How does a binder hold a surface where acidic side chains, which favor water or a polar partner, lie beside exposed hydrophobic ones, which favor burial? This site on a (2Fe-2S) ferredoxin domain-containing protein from Actinomycetes poses that problem, mixing aspartates and glutamates with leucines and phenylalanines across helices and loops.

The target sequence: MRDYVTVCRGCCCGTVKKHPDFDHEHQLARLRELAAGSGGRLSVRTADCLDACESSNVLVVKPRGQQPVWLGFALDDGVVDDVASWLEEGGPLPERLALNRVSPPKPVKKSKRK

The starting binder, a nanobody: EVQLVESGGGLVQPGGSLRLSCAASGFTSNILILSWVRQAPGKGLEWVATIAVDDDYIDYVDSVKGRFTISRDNAKKSLYLQMNSLRAEDTAVYYCAALESTGGPGGSRKTYRGQGTLVTVSS

Modelled complex:
Amino acid sequence: MRDYVTVCRGCCCGTVKKHPDFDHEHQLARLRELAAGSGGRLSVRTADCLDACESSNVLVVKPRGQQPVWLGFALDDGVVDDVASWLEEGGPLPERLALNRVSPPKPVKKSKRK
Amino acid sequence: EVQLVESGGGLVQPGGSLRLSCAASGFTSNILILSWVRQAPGKGLEWVATIAVDDDYIDYVDSVKGRFTISRDNAKKSLYLQMNSLRAEDTAVYYCAALESTGGPGGSRKTYRGQGTLVTVSS
């Protein structure tokens, strides 16, 4: 059983459109390095669009045996470090990441045209 | 230095309302989001609500949507949580929190959290 991290890379999310000063390639490279050094315990993937541009950048983290957690505003190296520590230690979402938590986008709602 | 002080907690019956306040000082231009988080007795920390500083972004955990409202008053440097239709499950220590983040490679993050205010919802 593996841990998963999905990185938004497409649409407005994970691109320079919303956060032009953020180095999205560096973030992904760091996550891939962690996966490569994990002995197969961590899988890192990208998604073209997670429909979460308002909270960009977004990481979806699924620890083994737990439900996925959506982390928004993932705009620094510290988020990657804290996710790595969380997955290594196990357990529930640590306090250091609680403020990055966002709701998954829902297909519902929004303005009814009228 | 960022300092956060919560107030407004207390004992309230189910269905009642409380308004939590958070006095903030020492904010830098790198504060990205402000949040309320809570910790029920014997449980881990639960995120409750977030408001972004630079965007029109507000979000809530599903269990409080429609009942709680997060807001800011920039003039008073305050963050608020209006809590309506309170339930026993809302009993917790509520913390005001801030995330400071510098973007880009080598950017840093820091989180700040106050000492909390206790909300007890009991018959």

Nothing here is measured in a laboratory: every structure and every outcome is a computed prediction. Residues are numbered sequentially along each chain, without an antibody numbering scheme, and CDR1, CDR2 and CDR3 are the nanobody's variable loops. Each design is made from, and compared with, the best one so far, called the template.

Q: Binder Ala97, at the base of CDR3, rests against Leu99 in a target helix. What does A97F do?

A: Computed binding goes down, and the edit is dropped. The binder can no longer be placed reliably, so the contacts of Phe97 are unknown. Phenylalanine and leucine are chemically compatible, but a space that suits a methyl group may be too small for a ring.

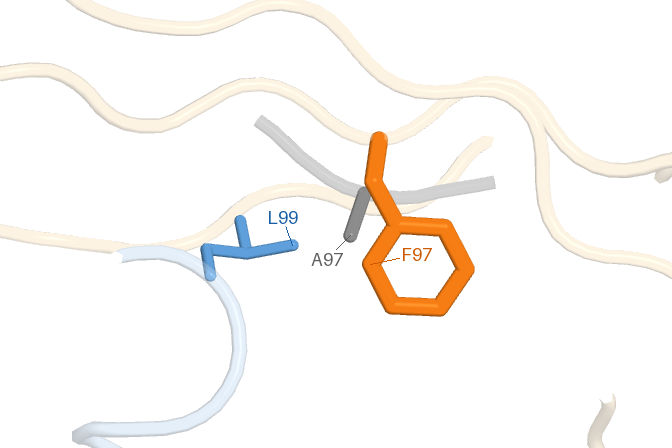
A97F beside target Leu99, with the old side chain gray, the new one orange and target residues blue. Only one of the repeated predictions is pictured each time, with dashes for its possible hydrogen bonds; the discussion ignores those that don't recur across predictions.

Q: A97Y replaces the same alanine, next to target Leu99, with a ring bearing a hydroxyl. How does this design fare?

A: It is expected to be a much weaker binder than the template, again with no dependable bound structure. Both aromatic replacements suggest crowding, and burying a hydroxyl could add to the cost. Ala97 stays.

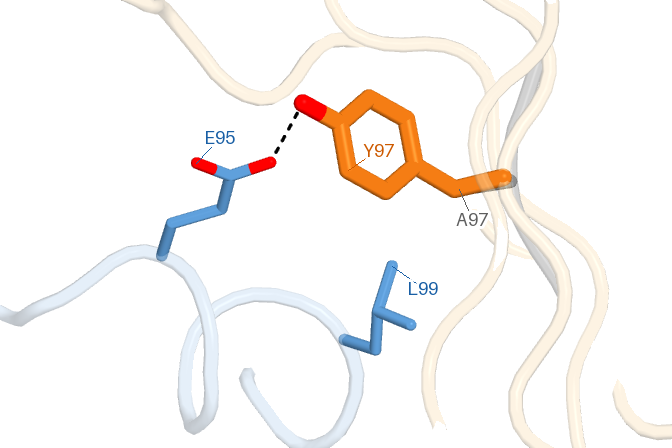
A97Y with target Glu95 and Leu99.

Q: Binder Thr102 in CDR3 only grazes target Leu75 and Asp76. What follows from adding a positive charge with T102K?

A: The edit is predicted to be tolerated, without a gain, so the template is unchanged. Lys102 stays at the fringe of the same residues and forms no salt bridge. Simply being near an acid is apparently not enough.

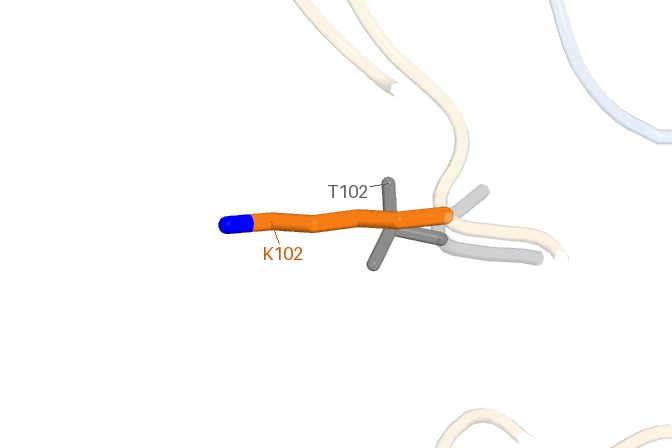
T102K, with no target residue near enough to be drawn.

Q: Binder Tyr57 in CDR2 lies against target Glu54, Ser55, Phe73 and Val102. What is the effect of Y57D?

A: It is predicted to be damaging and is not kept. The binder's placement becomes uncertain. Aspartate probably gives up the broad packing surface of the ring, and it would also bring a negative charge near target Glu54.

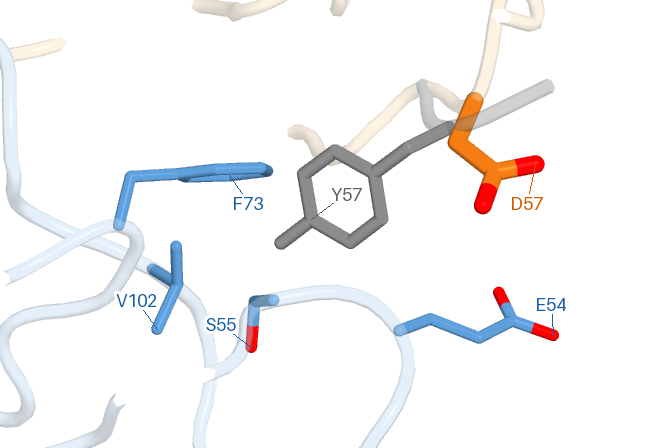
Y57D laid onto the template's pose, with target Glu54, Ser55, Phe73 and Val102.

Q: Binder Ser35 in CDR1 makes marginal contact with target Leu99. What happens with the somewhat larger side chain of S35N?

A: Computed binding holds about level, and Ser35 stays. Asn35 does pack against target Leu99, but binder Ala97 stops doing so. One contact seems to have been traded for another.

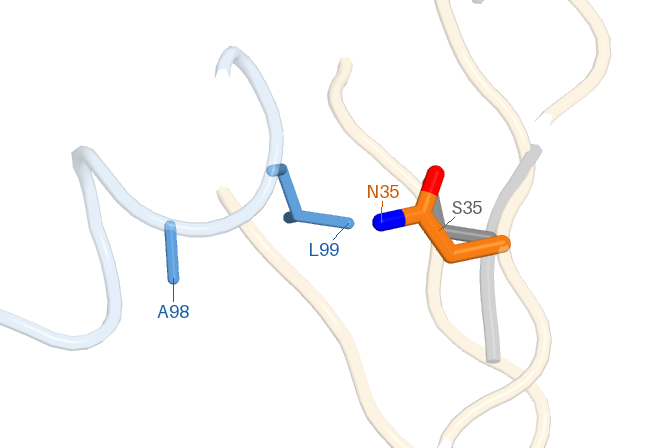
S35N with target Ala98 and Leu99.

Q: Binder Asp56 in CDR2 has no persistent contact with the target. Does removing its charge with D56N matter?

A: The design is expected to bind about as well as the template, which is retained. Asn56 finds no steady partner either, and binder Ile33 loses its contact with target Leu99 at no evident cost. The charge at position 56 appears to matter little.

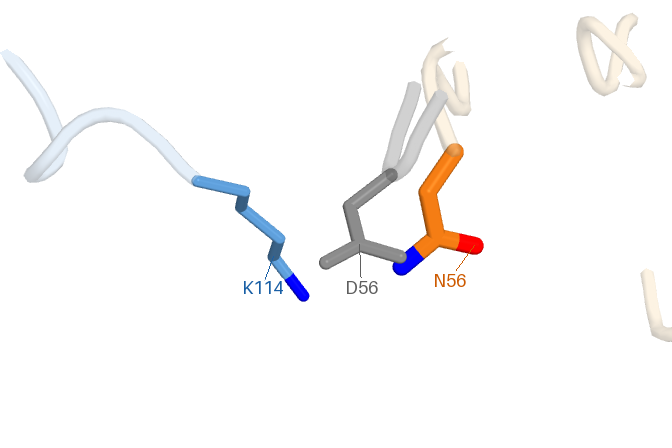
D56N with target Lys114.

Q: Binder Arg109 in CDR3 lies along target Asp76, Gly78 and Val79, forms a salt bridge with Asp82, and hydrogen bonds to Asn100 and the backbone of Arg96. What does R109E do?

A: Computed binding goes down sharply, and no reliable complex emerges. Glutamate would face target Asp76 and Asp82 with a like charge, and it cannot donate the hydrogen bonds that arginine does. This pocket probably needs a cation, and the edit is dropped.

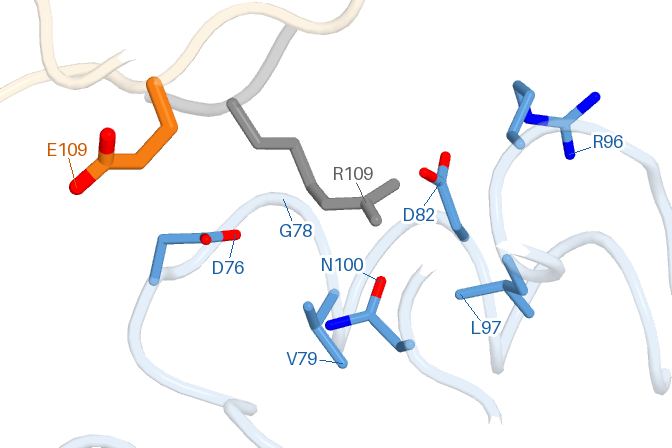
R109E laid onto the template's pose, among target residues including Asp76, Asp82, Arg96 and Asn100.

Q: Binder Gly103 in CDR3 just brushes target Leu75. How does G103V, which adds a branched side chain, change things?

A: The edit is predicted to be highly advantageous, and this design becomes the template. Val103 packs against target Asp21, Phe22 and Leu75. Its neighbors engage too: binder Gly104 and Gly107 form backbone-to-backbone hydrogen bonds with target Leu75 and Asp77, respectively, and binder Pro105 meets target His26. Binder Ile33 loses contact with target Leu99. Valine likely covers a hydrophobic patch while steadying a flexible loop in a shape that pairs with the target's backbone.

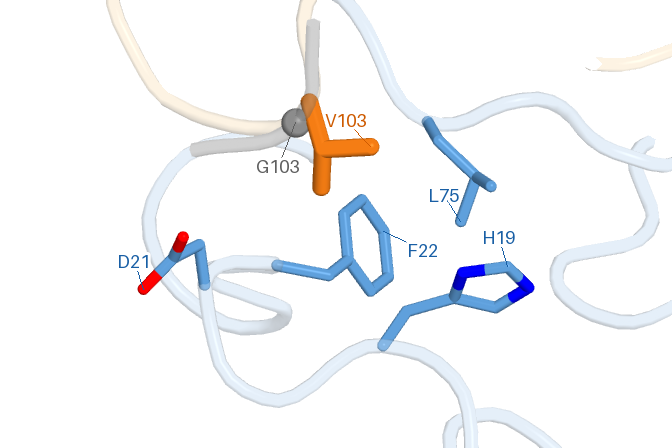
G103V with target His19, Asp21, Phe22 and Leu75.

Q: Binder Ile33 in CDR1 touches target Phe73, while binder Tyr57 covers target Glu54, Ser55, Phe73 and Val102. What comes of making I33L and Y57F together?

A: Computed binding goes up, and both edits enter the template. Leu33 and Phe57 keep the same partners, while binder Trp47 gains packing against target Val102, and binder Asp59 against target Ser103. The reshaped side chains may sit more snugly around target Phe73, but neither edit is tested alone, so neither can take the credit.

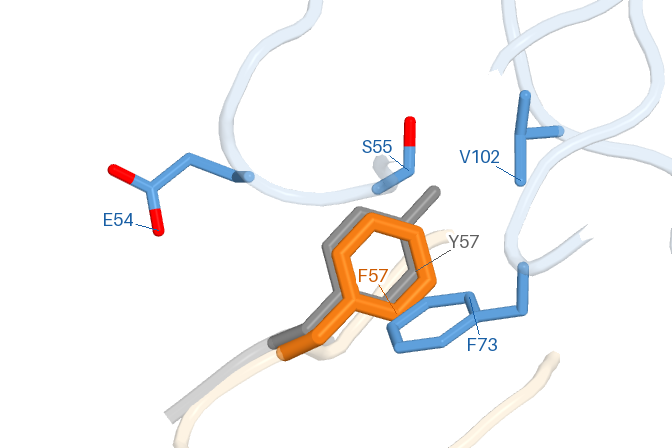
Y57F with target Glu54, Ser55, Phe73 and Val102.

Q: The backbone of binder Gly107 in CDR3 now hydrogen bonds to the backbones of target Asp77 and Gly78. What does G107K do beside this acidic stretch?

A: It is predicted to be severely damaging, so Gly107 stays. Lys107 hardly meets those residues, and the loss spreads: binder Val103 and Gly104 let go of target Leu75, and binder Pro105 leaves target Asp23. New packing between binder Arg113 and target Glu95 does not compensate. Glycine probably allows a close approach or a backbone turn that lysine cannot match.

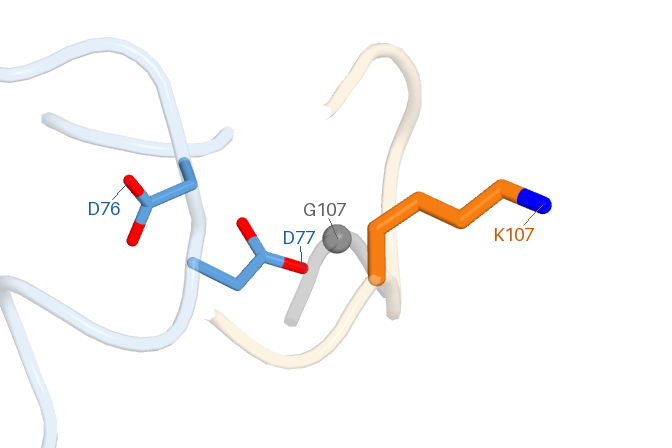
G107K with target Asp76 and Asp77.

Q: In the current template, binder Arg109 forms salt bridges with target Asp76 and Asp82, alongside its earlier packing and hydrogen bonds. How does R109K compare?

A: This design is expected to be a stronger binder and becomes the template. Lys109 keeps the packing against target Asp76, Gly78 and Val79, the salt bridge with Asp82, and the hydrogen bonds to Asn100 and the Arg96 backbone. It lacks the salt bridge with Asp76, so the contacts do not explain the gain. Perhaps its smaller charged group fits the pocket more easily.

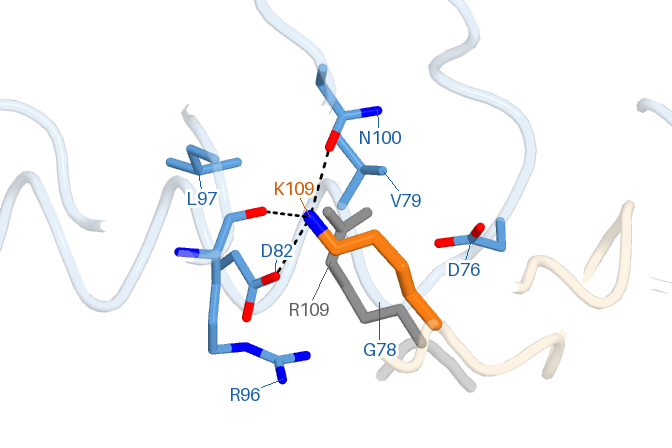
R109K among target residues including Asp76, Val79, Asp82, Arg96 and Asn100.

Q: Binder Lys109 reaches target Asp82, Asn100 and the Arg96 backbone. What happens when K109N substitutes a neutral hydrogen bond donor?

A: Computed binding goes down steeply, leaving the bound arrangement in doubt, and Lys109 is retained. Asparagine is both shorter and uncharged. Taken together, the variants at this position suggest that the pocket calls for a long side chain with a positive tip.

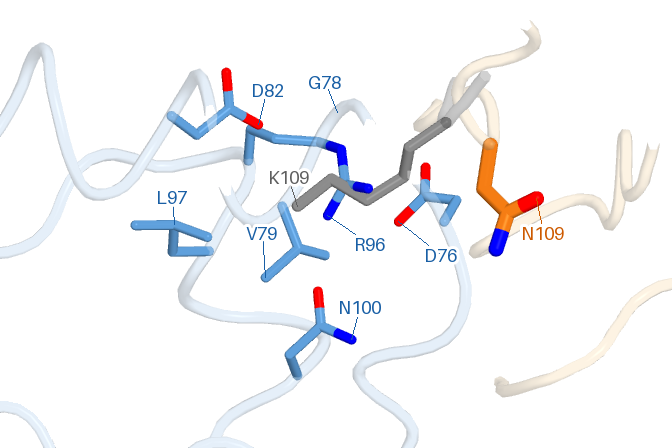
K109N among target residues including Asp76, Asp82, Arg96 and Asn100.

Q: In CDR3, binder Val103 sits against target Asp21, Phe22 and Leu75, and binder Ser108 skims target Asp76. What is the result of V103G with S108K?

A: The pair is predicted to be very damaging and is discarded. Gly103 makes only faint contact with target Leu75 and Asp76, and Lys108 engages Asp76 no more than serine does. Given the earlier effect of G103V, losing valine is a plausible cause, although the share of S108K cannot be separated.

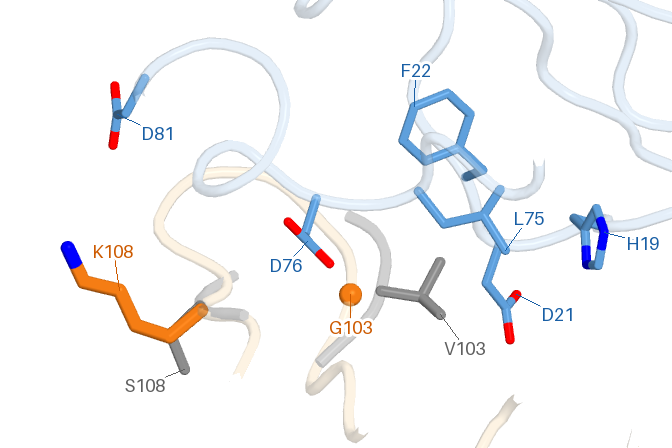
V103G and S108K with target His19, Asp21, Phe22, Leu75, Asp76 and Asp81.

Q: Binder Ala52 in CDR2 lies at the edge of contact with target Phe73. What does adding a hydroxyl through A52S do?

A: The edit is predicted to be tolerated, with no real change, and is not carried forward. Ser52 touches target Phe73 just as lightly, while binder Leu32 loses its packing against that ring. There seems to be room for a hydroxyl, but no partner to reward it.

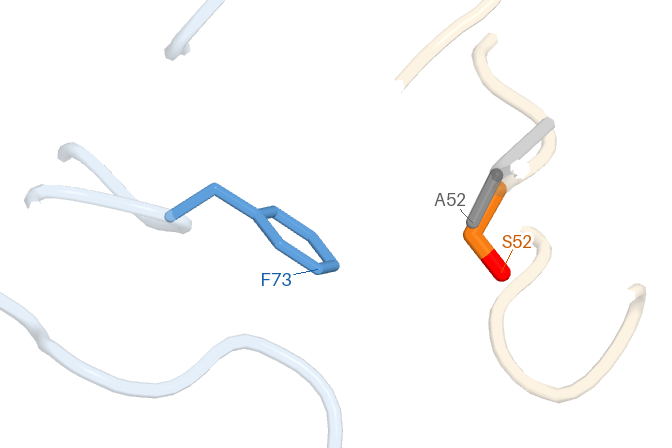
A52S beside target Phe73.

Q: Binder Val103 contacts target Asp21, Phe22 and Leu75, and binder Lys109 occupies the pocket by target Asp82. How does a design with V103G and K109R fare?

A: It is expected to be a far weaker binder, and the template stands. Gly103 scarcely reaches target Leu75 and Asp76, and backbone hydrogen bonds disappear between binder Gly104 and target Leu75 and between binder Gly107 and target Gly78. Arg109 regains the salt bridge with target Asp76 but lies near the positive charge of target Arg96. Each edit reverses an earlier gain, so both may contribute.

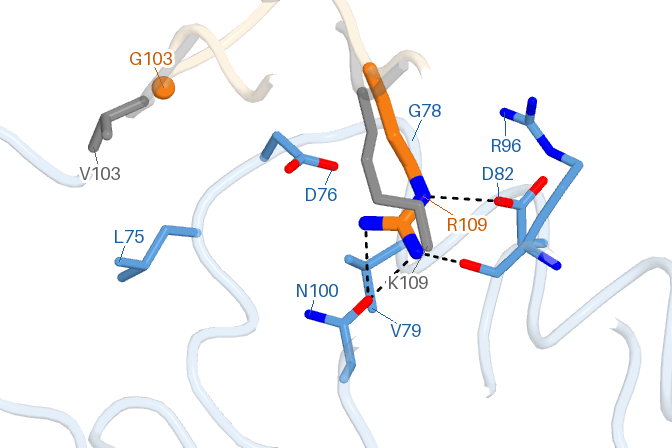
V103G and K109R with target residues including Leu75, Asp76, Asp82 and Arg96.

Q: V103Y puts an aromatic ring where binder Val103 meets target Asp21, Phe22 and Leu75. Which way does computed binding move?

A: It goes down by a wide margin, so Val103 remains. Tyr103 packs against target His19, Asp21 and Leu75 and hydrogen bonds to His19, but it misses Phe22, and binder Gly104 loses its backbone bond to target Leu75. Glycine seems too small for this position and tyrosine too large to let the loop seat fully.

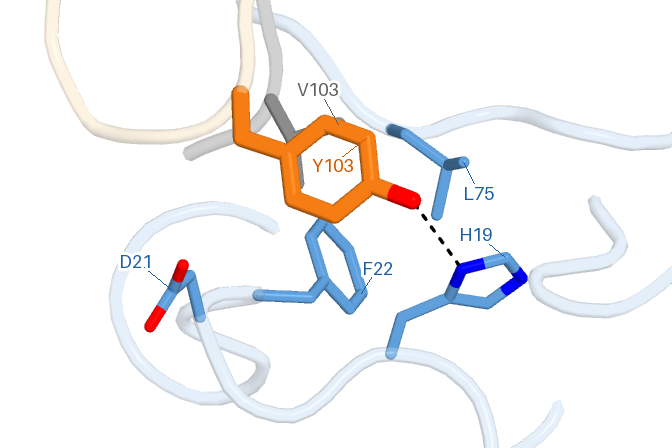
V103Y with target His19, Asp21, Phe22 and Leu75.

Q: Binder Gly106 in CDR3 hydrogen bonds through its backbone to target Asp77. What does G106D do?

A: It is predicted to be strongly damaging and is dropped. Asp106 has no lasting target contact. Binder Leu99 also parts from target Leu99, binder Ser101 loses its hydrogen bond to target Asp76, and binder Val103 leaves target Asp21. Repulsion from the target's aspartates, the loss of glycine's backbone freedom, or both may displace the loop.

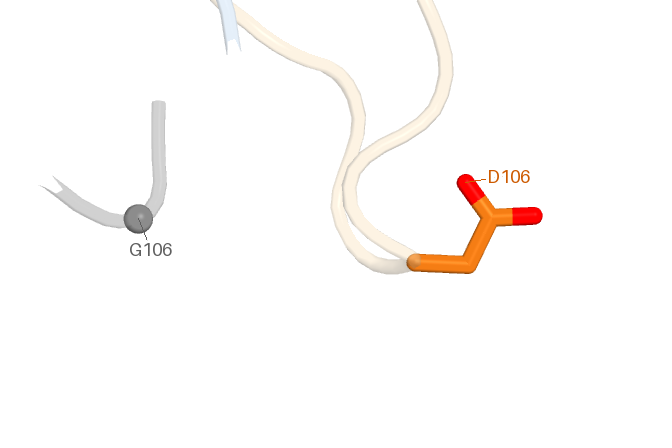
G106D, with the template laid onto the new pose and no target residue near enough to be drawn.

The best design overall carries I33L, Y57F, G103V and R109K. It is expected to be a much stronger binder than the starting nanobody, and its interface is modelled with confidence.

Its sequence: EVQLVESGGGLVQPGGSLRLSCAASGFTSNILLLSWVRQAPGKGLEWVATIAVDDDFIDYVDSVKGRFTISRDNAKKSLYLQMNSLRAEDTAVYYCAALESTVGPGGSKKTYRGQGTLVTVSS

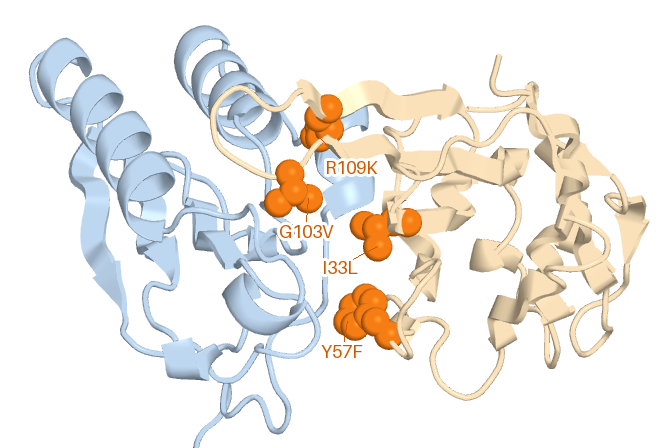
The whole final complex, with the target pale blue, the binder pale orange and the side chains that differ from the start as orange spheres.

For this target, the predictions favor a CDR3 held by a hydrophobic anchor and a charged one. Binder position 103 does best with compact, nonpolar valine against target Phe22 and Leu75. Position 109 calls for a long, positive side chain reaching target Asp82, with lysine ahead of arginine. Between them, binder Gly104, Gly106 and Gly107 lay their backbone along the target from Leu75 to Gly78.

Elsewhere, the predictions favor an aromatic ring at binder position 57 and an aliphatic side chain at 33 around target Phe73, with a small residue at 97 beside target Leu99. Hydrogen bonds from binder Asp59 to target Ser103 and a salt bridge from binder Arg113 to target Glu95 also feature in the modelled interface, though no edit tests them.

The predictions disfavor aromatic bulk at binder positions 97 and 103, glycine at 103, aspartate at 57, an acidic or short neutral residue at 109, and the charged replacements tried for Gly106 and Gly107. Even on this acidic surface, a positive charge appears to help only where it reaches a partner without disturbing the loop's fit.